The starting design was an antibody Fv directed at a DUF4377 domain-containing protein from Bacteroidota. Nothing here was measured: every structure and outcome was predicted by computation.

Target sequence: MQCSKNSAESNEKIMIVGPQLVDCEGVSPMKCMQVKAKESDNWEYFYGNIQGFNYESGYEYVIKVKVEEVKNPPADGSSQQYTLITQVSKTKK

Starting design: VH: EVQLVESGGGLVQPGGSLRLSCAASGFSLDFLHVHWVRQSPGKGLEWVARIDPSNGDTRYADSVKGRFTISADTSKNTAYLQMNSLRAEDTAIYYCSRGAFGQPRDFRYWGQGTLVTVSS VL: DIQMTQSPILLSASVGDRVTITCRASQDISSYLAWYQQRTNGSPRLLIYSASVLASGVPSRFSGSRSGTDFTLTISSLQPEDIADYYCQQSGSGPFTFGAGTKVEIK

The two are predicted to dock like this:
Amino acid sequence: MQCSKNSAESNEKIMIVGPQLVDCEGVSPMKCMQVKAKESDNWEYFYGNIQGFNYESGYEYVIKVKVEEVKNPPADGSSQQYTLITQVSKTKK
Amino acid sequence: EVQLVESGGGLVQPGGSLRLSCAASGFSLDFLHVHWVRQSPGKGLEWVARIDPSNGDTRYADSVKGRFTISADTSKNTAYLQMNSLRAEDTAIYYCSRGAFGQPRDFRYWGQGTLVTVSS
Amino acid sequence: DIQMTQSPILLSASVGDRVTITCRASQDISSYLAWYQQRTNGSPRLLIYSASVLASGVPSRFSGSRSGTDFTLTISSLQPEDIADYYCQQSGSGPFTFGAGTKVEIK
Repeated sequence: MQCSKNSAESNEKIMIVGPQLVDCEGVSPMKCMQVKAKESDNWEYFYGNIQGFNYESGYEYVIKVKVEEVKNPPADGSSQQYTLITQVSKTKK
Repeated sequence: EVQLVESGGGLVQPGGSLRLSCAASGFSLDFLHVHWVRQSPGKGLEWVARIDPSNGDTRYADSVKGRFTISADTSKNTAYLQMNSLRAEDTAIYYCSRGAFGQPRDFRYWGQGTLVTVSS
Repeated sequence: DIQMTQSPILLSASVGDRVTITCRASQDISSYLAWYQQRTNGSPRLLIYSASVLASGVPSRFSGSRSGTDFTLTISSLQPEDIADYYCQQSGSGPFTFGAGTKVEIK
């Protein structure tokens, strides 16, 4: 009898990463990557790290990432962790 | 720019139904979780429901389970809240909201809200 | 569910005053606490996340801190535009829950 594989949620998504870090917090400068899901979307600040991704300023990237809920809380913790699966492109800008 | 716009609120009798819409622009709805949060004079801000459009996973507050259904239509970049069996305590301004990339636990973007009044 | 006990309910202060709003979580939530401002007829606006991190575009007179399950929002010098309701929100455990709010007014 074949058991179904555990359908662990593997939410793979394409993300576009912009070529410059931007100031993203108040008076004290912090630098954030800018990201969007599609070319037609607006750039937004990314407040975190993408595990396995080595960002270099000056390049626009298209990457495939795995997005997982953080499972420490037993319930609706909408927390998400991003992990690089594939760097689809890296284009000097 | 990232925008969320709610619509569909109105006056309804107890036991009635309404469907709220949350039209998203400036971002792809199917990438990030979308939440409904309501605000009433008696209970303040109260989280209601959320959807993860990537896998269809939904969660509901106990106060609305079995009566409300959250959904999304990614082709229209719109989320919905179907509210059935409405009660007086469901009277509130309903907001849709989402967090930021990499900061999923906090509501950074809010719509303007839509008023739902449940009254005889 | 985690209860957030917010105080005071009403805070009257003068322009320039240092004001402090507190929230206490009914159990440990680590630093998963946010503060929101809501002006009359407006939507909530994120001020502070992760207990102490100032959100982008928020004036530096706002700050947040944590001691165990006690969380504090401080406005170092109250300005007229800070008249609003303020809410804390925990995201340490589902469902997310909010404090009852603090109305800040100028006396």

Residues are numbered sequentially along each chain, not by an antibody scheme. The heavy chain made most of the interface. In its CDR-H3, Phe101 lay against target Val35, Glu44 and Phe46 and formed a backbone hydrogen bond with Tyr47. In CDR-H1, Phe31 rested among target Lys13, Met15, Ala37 and Tyr82.

## Round 1

Heavy-chain Asp30Ser with light-chain Ser31Asn was expected to leave affinity about the same. Heavy-chain position 30 lost its backbone hydrogen bond to target Lys13, while the new asparagine bonded to the backbone of target Ala75. Loss and gain may have cancelled, and neither change was kept.

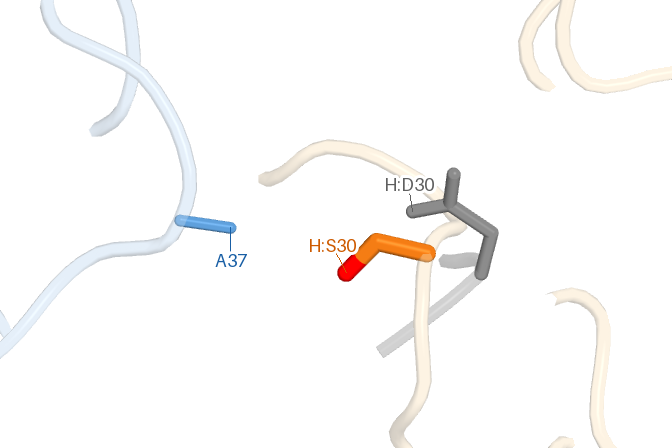
Heavy-chain Asp30Ser beside target Ala37, with the old side chain gray, the new one orange and target residues blue. Only one of the repeated predictions is pictured each time, with dashes for its possible hydrogen bonds; only those that persist from model to model count as bonds in the text.

## Round 2

Heavy-chain Asp52Tyr/Gly102Arg was predicted to hinder binding severely. Asp52 had made no steady contact, and Gly102 had only grazed target Phe46, Tyr47 and Tyr82. The variant could not be placed reliably, perhaps because arginine needed room that those rings did not leave.

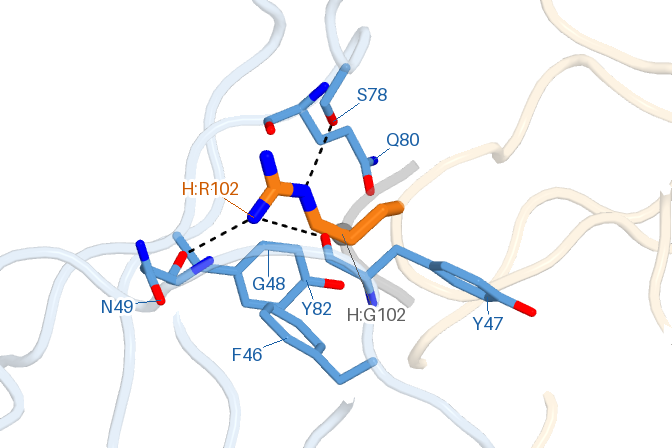
Heavy-chain Gly102Arg near target Phe46, Tyr47 and Tyr82.

## Round 3

With heavy-chain Ser28Thr/Phe31Met/Arg108Asp and light-chain Ala55Gln, predicted affinity sank far below the running best. No dependable pose emerged. Arg108 had rested on target Tyr47, and reversing its charge near an acidic surface was a plausible cause, though it was not tested alone.

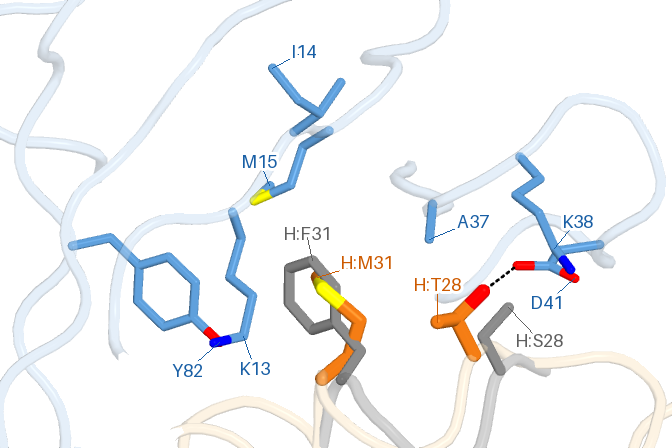
Heavy-chain Ser28Thr/Phe31Met near target Lys13, Met15, Ala37 and Asp41.

## Round 4

Heavy-chain Gly26Phe/Asp52Arg/Gly102Lys/Pro104Val was expected to lower affinity sharply. Gly26 had bonded backbone to backbone with target Asn42, and Pro104 had lain along target Ser78, Ser79 and Gln80. The new pose was uncertain. Glycine permits unusual backbone angles and proline restricts them, so these replacements may have reshaped the loops.

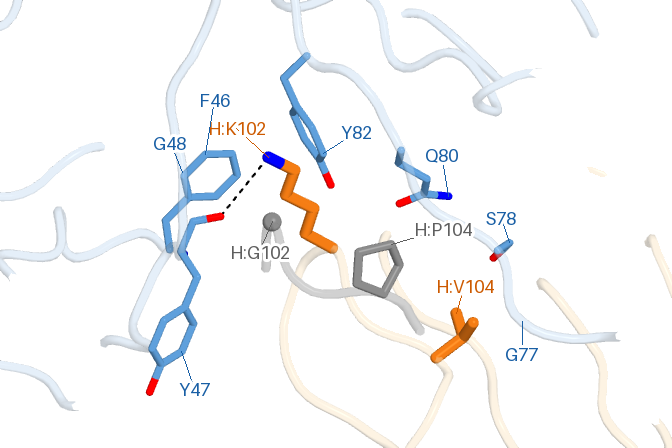
Heavy-chain Gly102Lys/Pro104Val near target Tyr47, Ser78, Gln80 and Tyr82.

## Round 5

For this binder, heavy-chain Phe31Leu/Phe101Leu was predicted to hinder binding. Both rings had covered partly nonpolar patches, around target Met15 and Phe46 respectively. The smaller leucines may have filled them less well, but there was no trustworthy pose to confirm it.

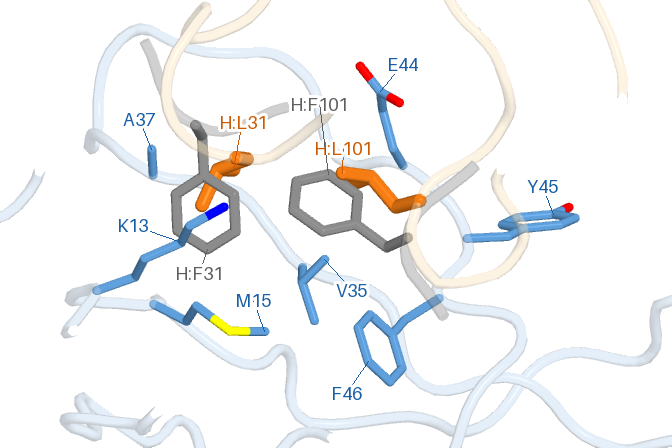
Heavy-chain Phe31Leu/Phe101Leu near target Met15, Val35, Ala37 and Phe46.

## Round 6

The heavy-chain Phe31Leu/Gln103Tyr variant's computed affinity fell below the running best. Leu31 still touched target Lys13 and Ala37 but no longer packed against Met15 or Tyr82. Tyr103 lay on target Tyr47, as glutamine had. Hydrogen bonds to target Asn42 and Ser79 disappeared elsewhere, so thinner packing may have been only part of the cost.

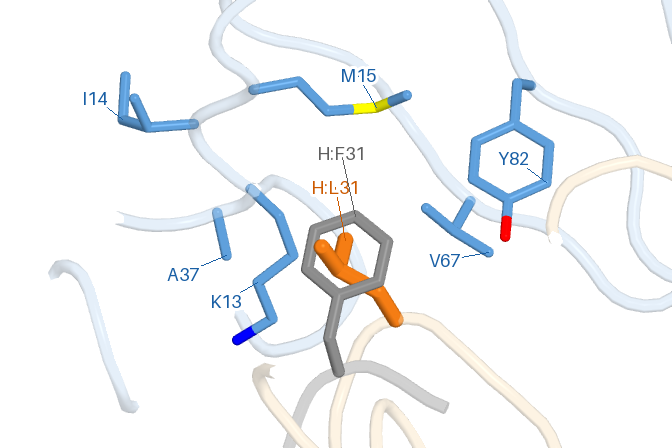
Heavy-chain Phe31Leu among target Lys13, Met15, Ala37 and Tyr82.

## Round 7

Heavy-chain Ser28Leu/Ser54Gly/Arg98His/Phe101Tyr was expected to lower affinity greatly. The complex could not be modelled with confidence. The changes removed hydroxyls that had bonded to target Asp41 and Asn11, along with the arginine that had formed a salt bridge with target Glu44. These polar losses offered a likely explanation, and the starting design remained the running best.

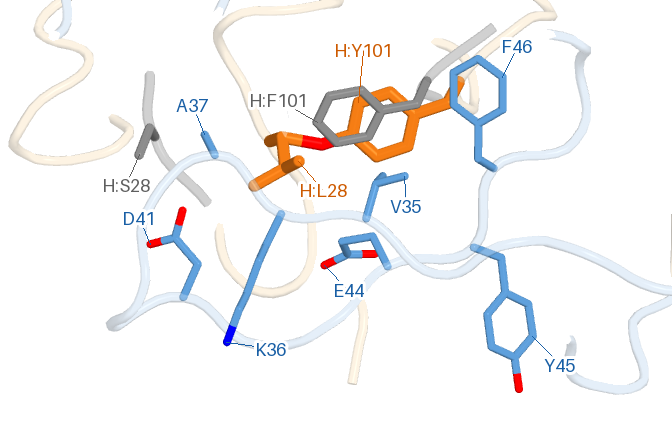
Heavy-chain Ser28Leu/Phe101Tyr near target Val35, Asp41, Glu44 and Phe46.

## Round 8

Light-chain Tyr32Phe/Ser56Arg was predicted to help binding. Phe32 settled against target Pro73, where tyrosine had made no steady contact. The long Arg56 side chain lay against target Glu25 and Tyr45, which serine had only brushed. Target Glu25 also gained a salt bridge from heavy-chain Arg108 and packing from light-chain Val53. The wider interface probably explained the gain, and both changes were carried forward.

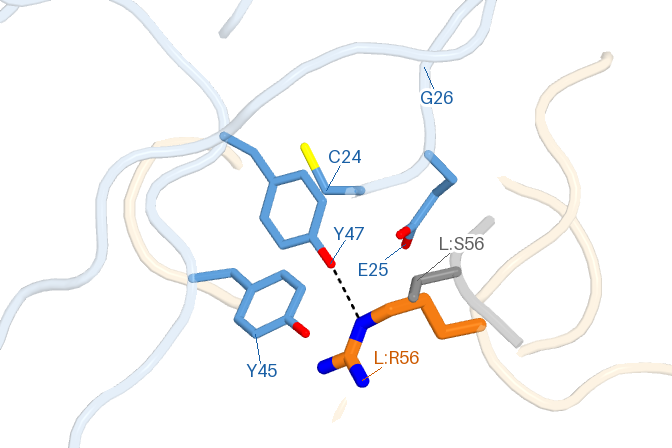
Light-chain Ser56Arg beside target Glu25, Tyr45 and Tyr47.

## Round 9

With heavy-chain Phe101Leu and light-chain Arg56Ser, modelled affinity dropped far below the running best. The variant gave up both the ring against target Val35 and Phe46 and the arginine against target Glu25, and it found no reliable pose. As in round 5, leucine at heavy-chain 101 was suspect but not isolated.

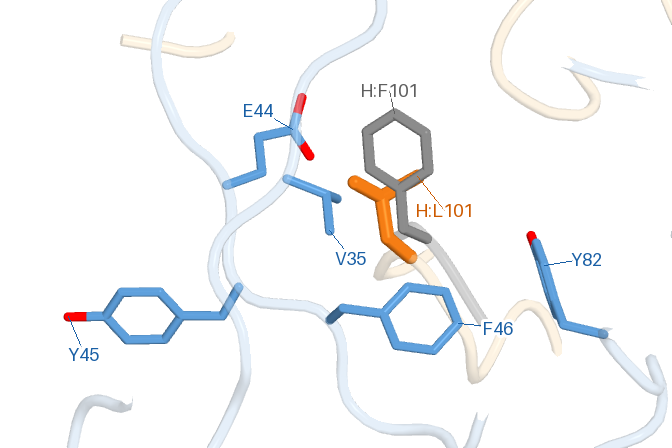
Heavy-chain Phe101Leu near target Val35, Glu44 and Phe46.

## Round 10

Heavy-chain Phe31Met/His33Tyr was expected to raise affinity. His33 had no steady contact in the running best, whereas the longer tyrosine lay against target Glu69 and hydrogen-bonded to it. Flexible Met31 preserved packing with target Lys13, Met15 and Ala37, though it lost Tyr82 and the backbone bond to Lys13. The Glu69 contact may have outweighed those losses, and both changes were kept.

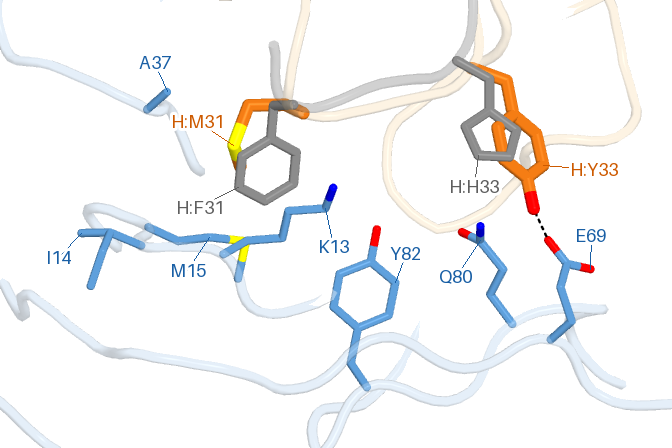
Heavy-chain Phe31Met/His33Tyr near target Lys13, Met15, Ala37 and Glu69.

## Round 11

Heavy-chain Phe101Tyr with light-chain Gly94Tyr was predicted to help binding. Tyr101 retained the phenylalanine's contacts, consistent with a site suited to an aromatic ring, while Tyr94 only grazed target Glu69. The contacts did not explain the gain. Both changes joined the running best.

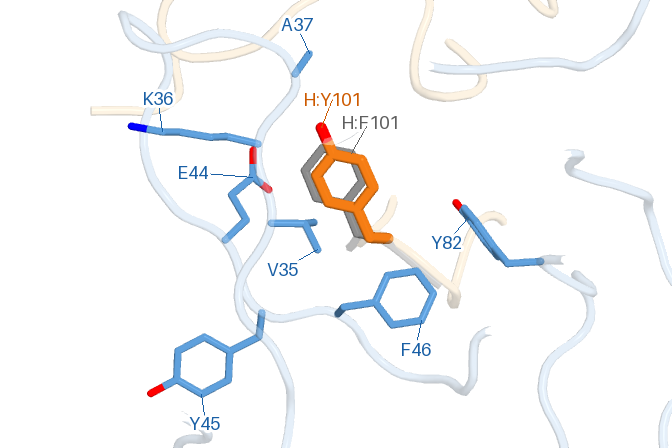
Heavy-chain Phe101Tyr beside target Val35, Glu44 and Phe46.

## Round 12

The heavy-chain Ser28Thr/Asp30Ser/Gly56Asn/Gln103Leu variant's predicted affinity rose above the running best. Thr28 kept the hydrogen bonds to target Asp41 and added packing against Ala37, plausibly through its extra methyl group. Ser30 maintained the backbone bond to target Lys13, Leu103 stayed on target Tyr47, and Asn56 found no steady partner. Heavy-chain Arg105 also regained a hydrogen bond to target Ser79. All four changes were carried forward, with none separately credited.

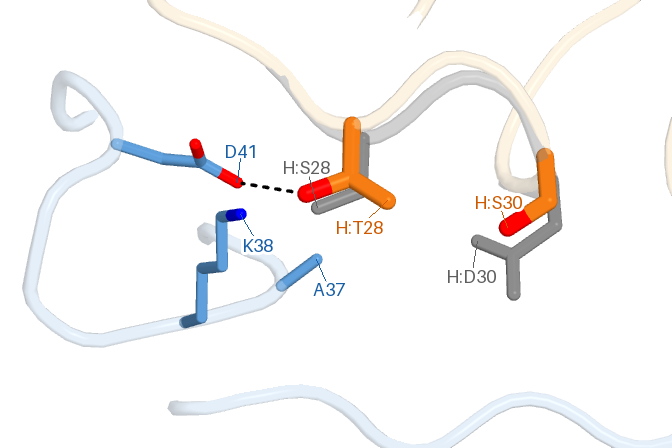
Heavy-chain Ser28Thr/Asp30Ser beside target Ala37, Lys38 and Asp41.

## Round 13

Heavy-chain Leu103Gln/Pro104Leu was expected to lower affinity. The restored glutamine still lay on target Tyr47, but Leu104 lost proline's packing against target Gln80, and the bond from heavy-chain Arg105 to target Ser79 disappeared. Proline may have held this stretch in a favorable shape.

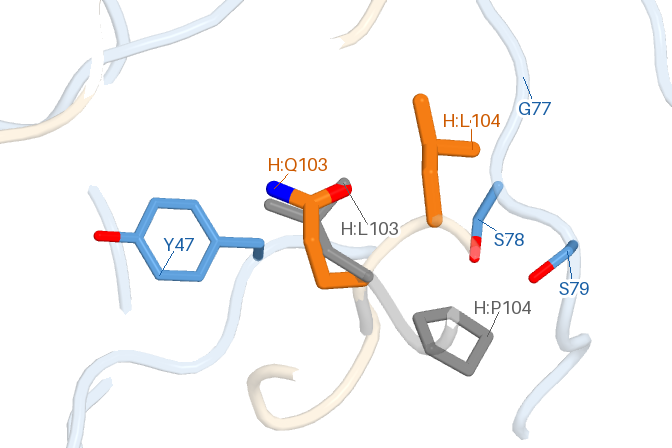
Heavy-chain Leu103Gln/Pro104Leu near target Tyr47, Ser78 and Ser79, with the old binder laid onto the new pose.

## Round 14

Heavy-chain Met31Thr/Pro104Gly/Arg108Asn with light-chain Tyr49Leu was predicted to hinder binding severely. The pose shifted, Thr31 stopped packing against target Lys13 and Met15, and Gly104 scarcely reached target Gln80. Target Glu25 lost its salt bridge from Arg108, its hydrogen bond from Tyr49 and its contact with light-chain Val53. Stripping partners from that carboxylate probably contributed to the decline.

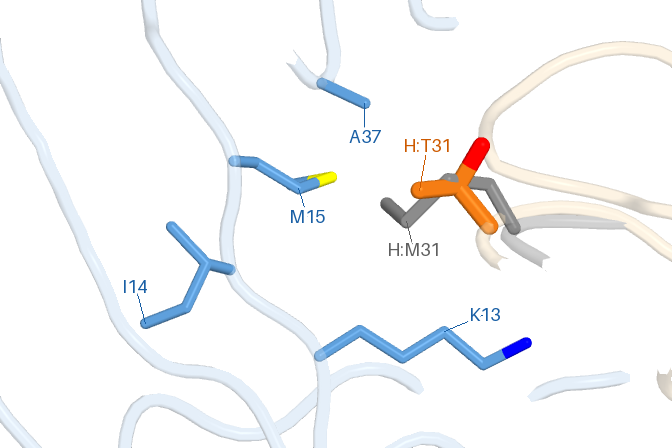
Heavy-chain Met31Thr among target Lys13, Ile14, Met15 and Ala37.

## Round 15

The heavy-chain Phe27Asn/Met31Gln/Tyr33Thr/Arg108Thr variant's computed affinity sank far below the running best. Asn27 formed new hydrogen bonds to target Asn42 and Glu44, and Gln31 bonded to the backbone of target Ile14 while losing Met15. The short threonines, however, abandoned target Glu69, Glu25 and Tyr47. New hydrogen bonds must compete with water, and these apparently could not repay the losses.

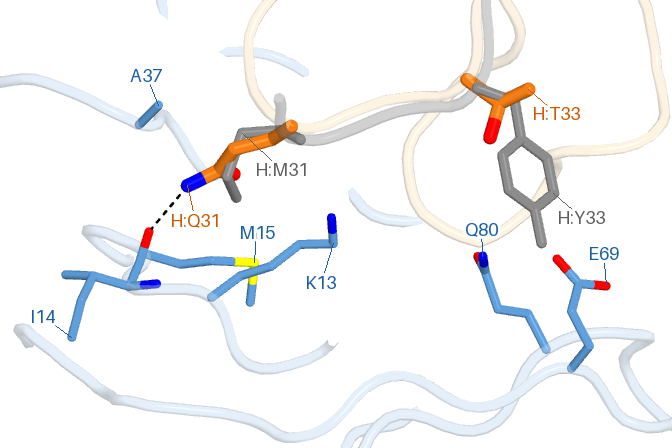
Heavy-chain Met31Gln/Tyr33Thr near target Lys13, Ile14, Met15 and Glu69.

## Round 16

Heavy-chain Phe27Leu/Pro104Ala was expected to lower affinity. Position 27 remained marginal to the interface, and Ala104 still met target Gln80. Elsewhere, some contacts appeared while others vanished, including hydrogen bonds from heavy-chain Arg105 to target Ser79 and from light-chain Arg56 to target Tyr47. The effect may therefore have been indirect, through loop shape, and neither change was kept.

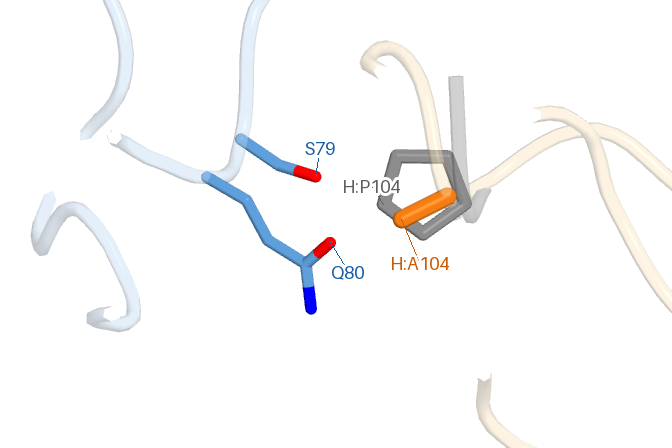
Heavy-chain Pro104Ala beside target Ser79 and Gln80.

## The final design

The round 12 variant was the best overall, with a confidently modelled interface and predicted binding far better than at the start. It carried heavy-chain Ser28Thr/Asp30Ser/Phe31Met/His33Tyr/Gly56Asn/Phe101Tyr/Gln103Leu and light-chain Tyr32Phe/Ser56Arg/Gly94Tyr.

Final sequence: VH: EVQLVESGGGLVQPGGSLRLSCAASGFTLSMLYVHWVRQSPGKGLEWVARIDPSNNDTRYADSVKGRFTISADTSKNTAYLQMNSLRAEDTAIYYCSRGAYGLPRDFRYWGQGTLVTVSS VL: DIQMTQSPILLSASVGDRVTITCRASQDISSFLAWYQQRTNGSPRLLIYSASVLARGVPSRFSGSRSGTDFTLTISSLQPEDIADYYCQQSGSYPFTFGAGTKVEIK

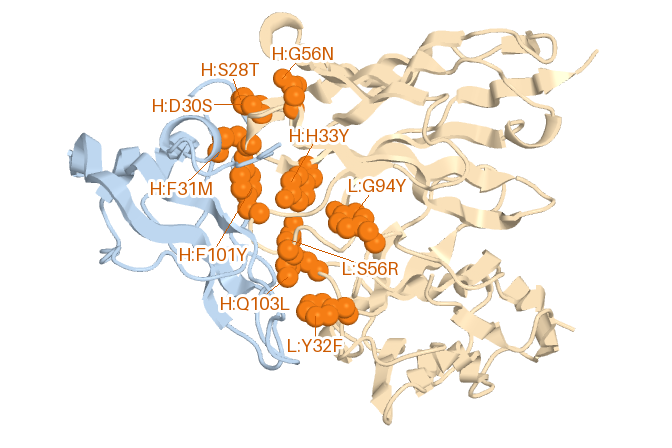
The whole final complex, with the target pale blue, the binder pale orange and side chains that differ from the start as orange spheres.

## What the target wanted

The predictions favored an aromatic ring at heavy-chain 101 against target Val35, Glu44 and Phe46, and a nonpolar side chain at heavy-chain 31, methionine or phenylalanine, able to reach target Met15. Light-chain Phe32 extended the packing to target Pro73.

They also favored partners for the target's acidic residues: heavy-chain Thr28 for Asp41, Arg98 for Glu44 and Tyr33 for Glu69, with heavy-chain Arg108 and light-chain Tyr49 and Arg56 around Glu25.

The predictions argued against leucine at heavy-chain 31 or 101, long basic side chains in place of heavy-chain Gly102, and replacing heavy-chain Pro104, Arg108 or Asp52, the last of which ended in a salt bridge with target Lys13. Because every round combined changes, these preferences remained inferences: heavy-chain Ser28Thr, Phe31Met and Phe101Tyr each appeared in a far poorer variant before becoming part of the best.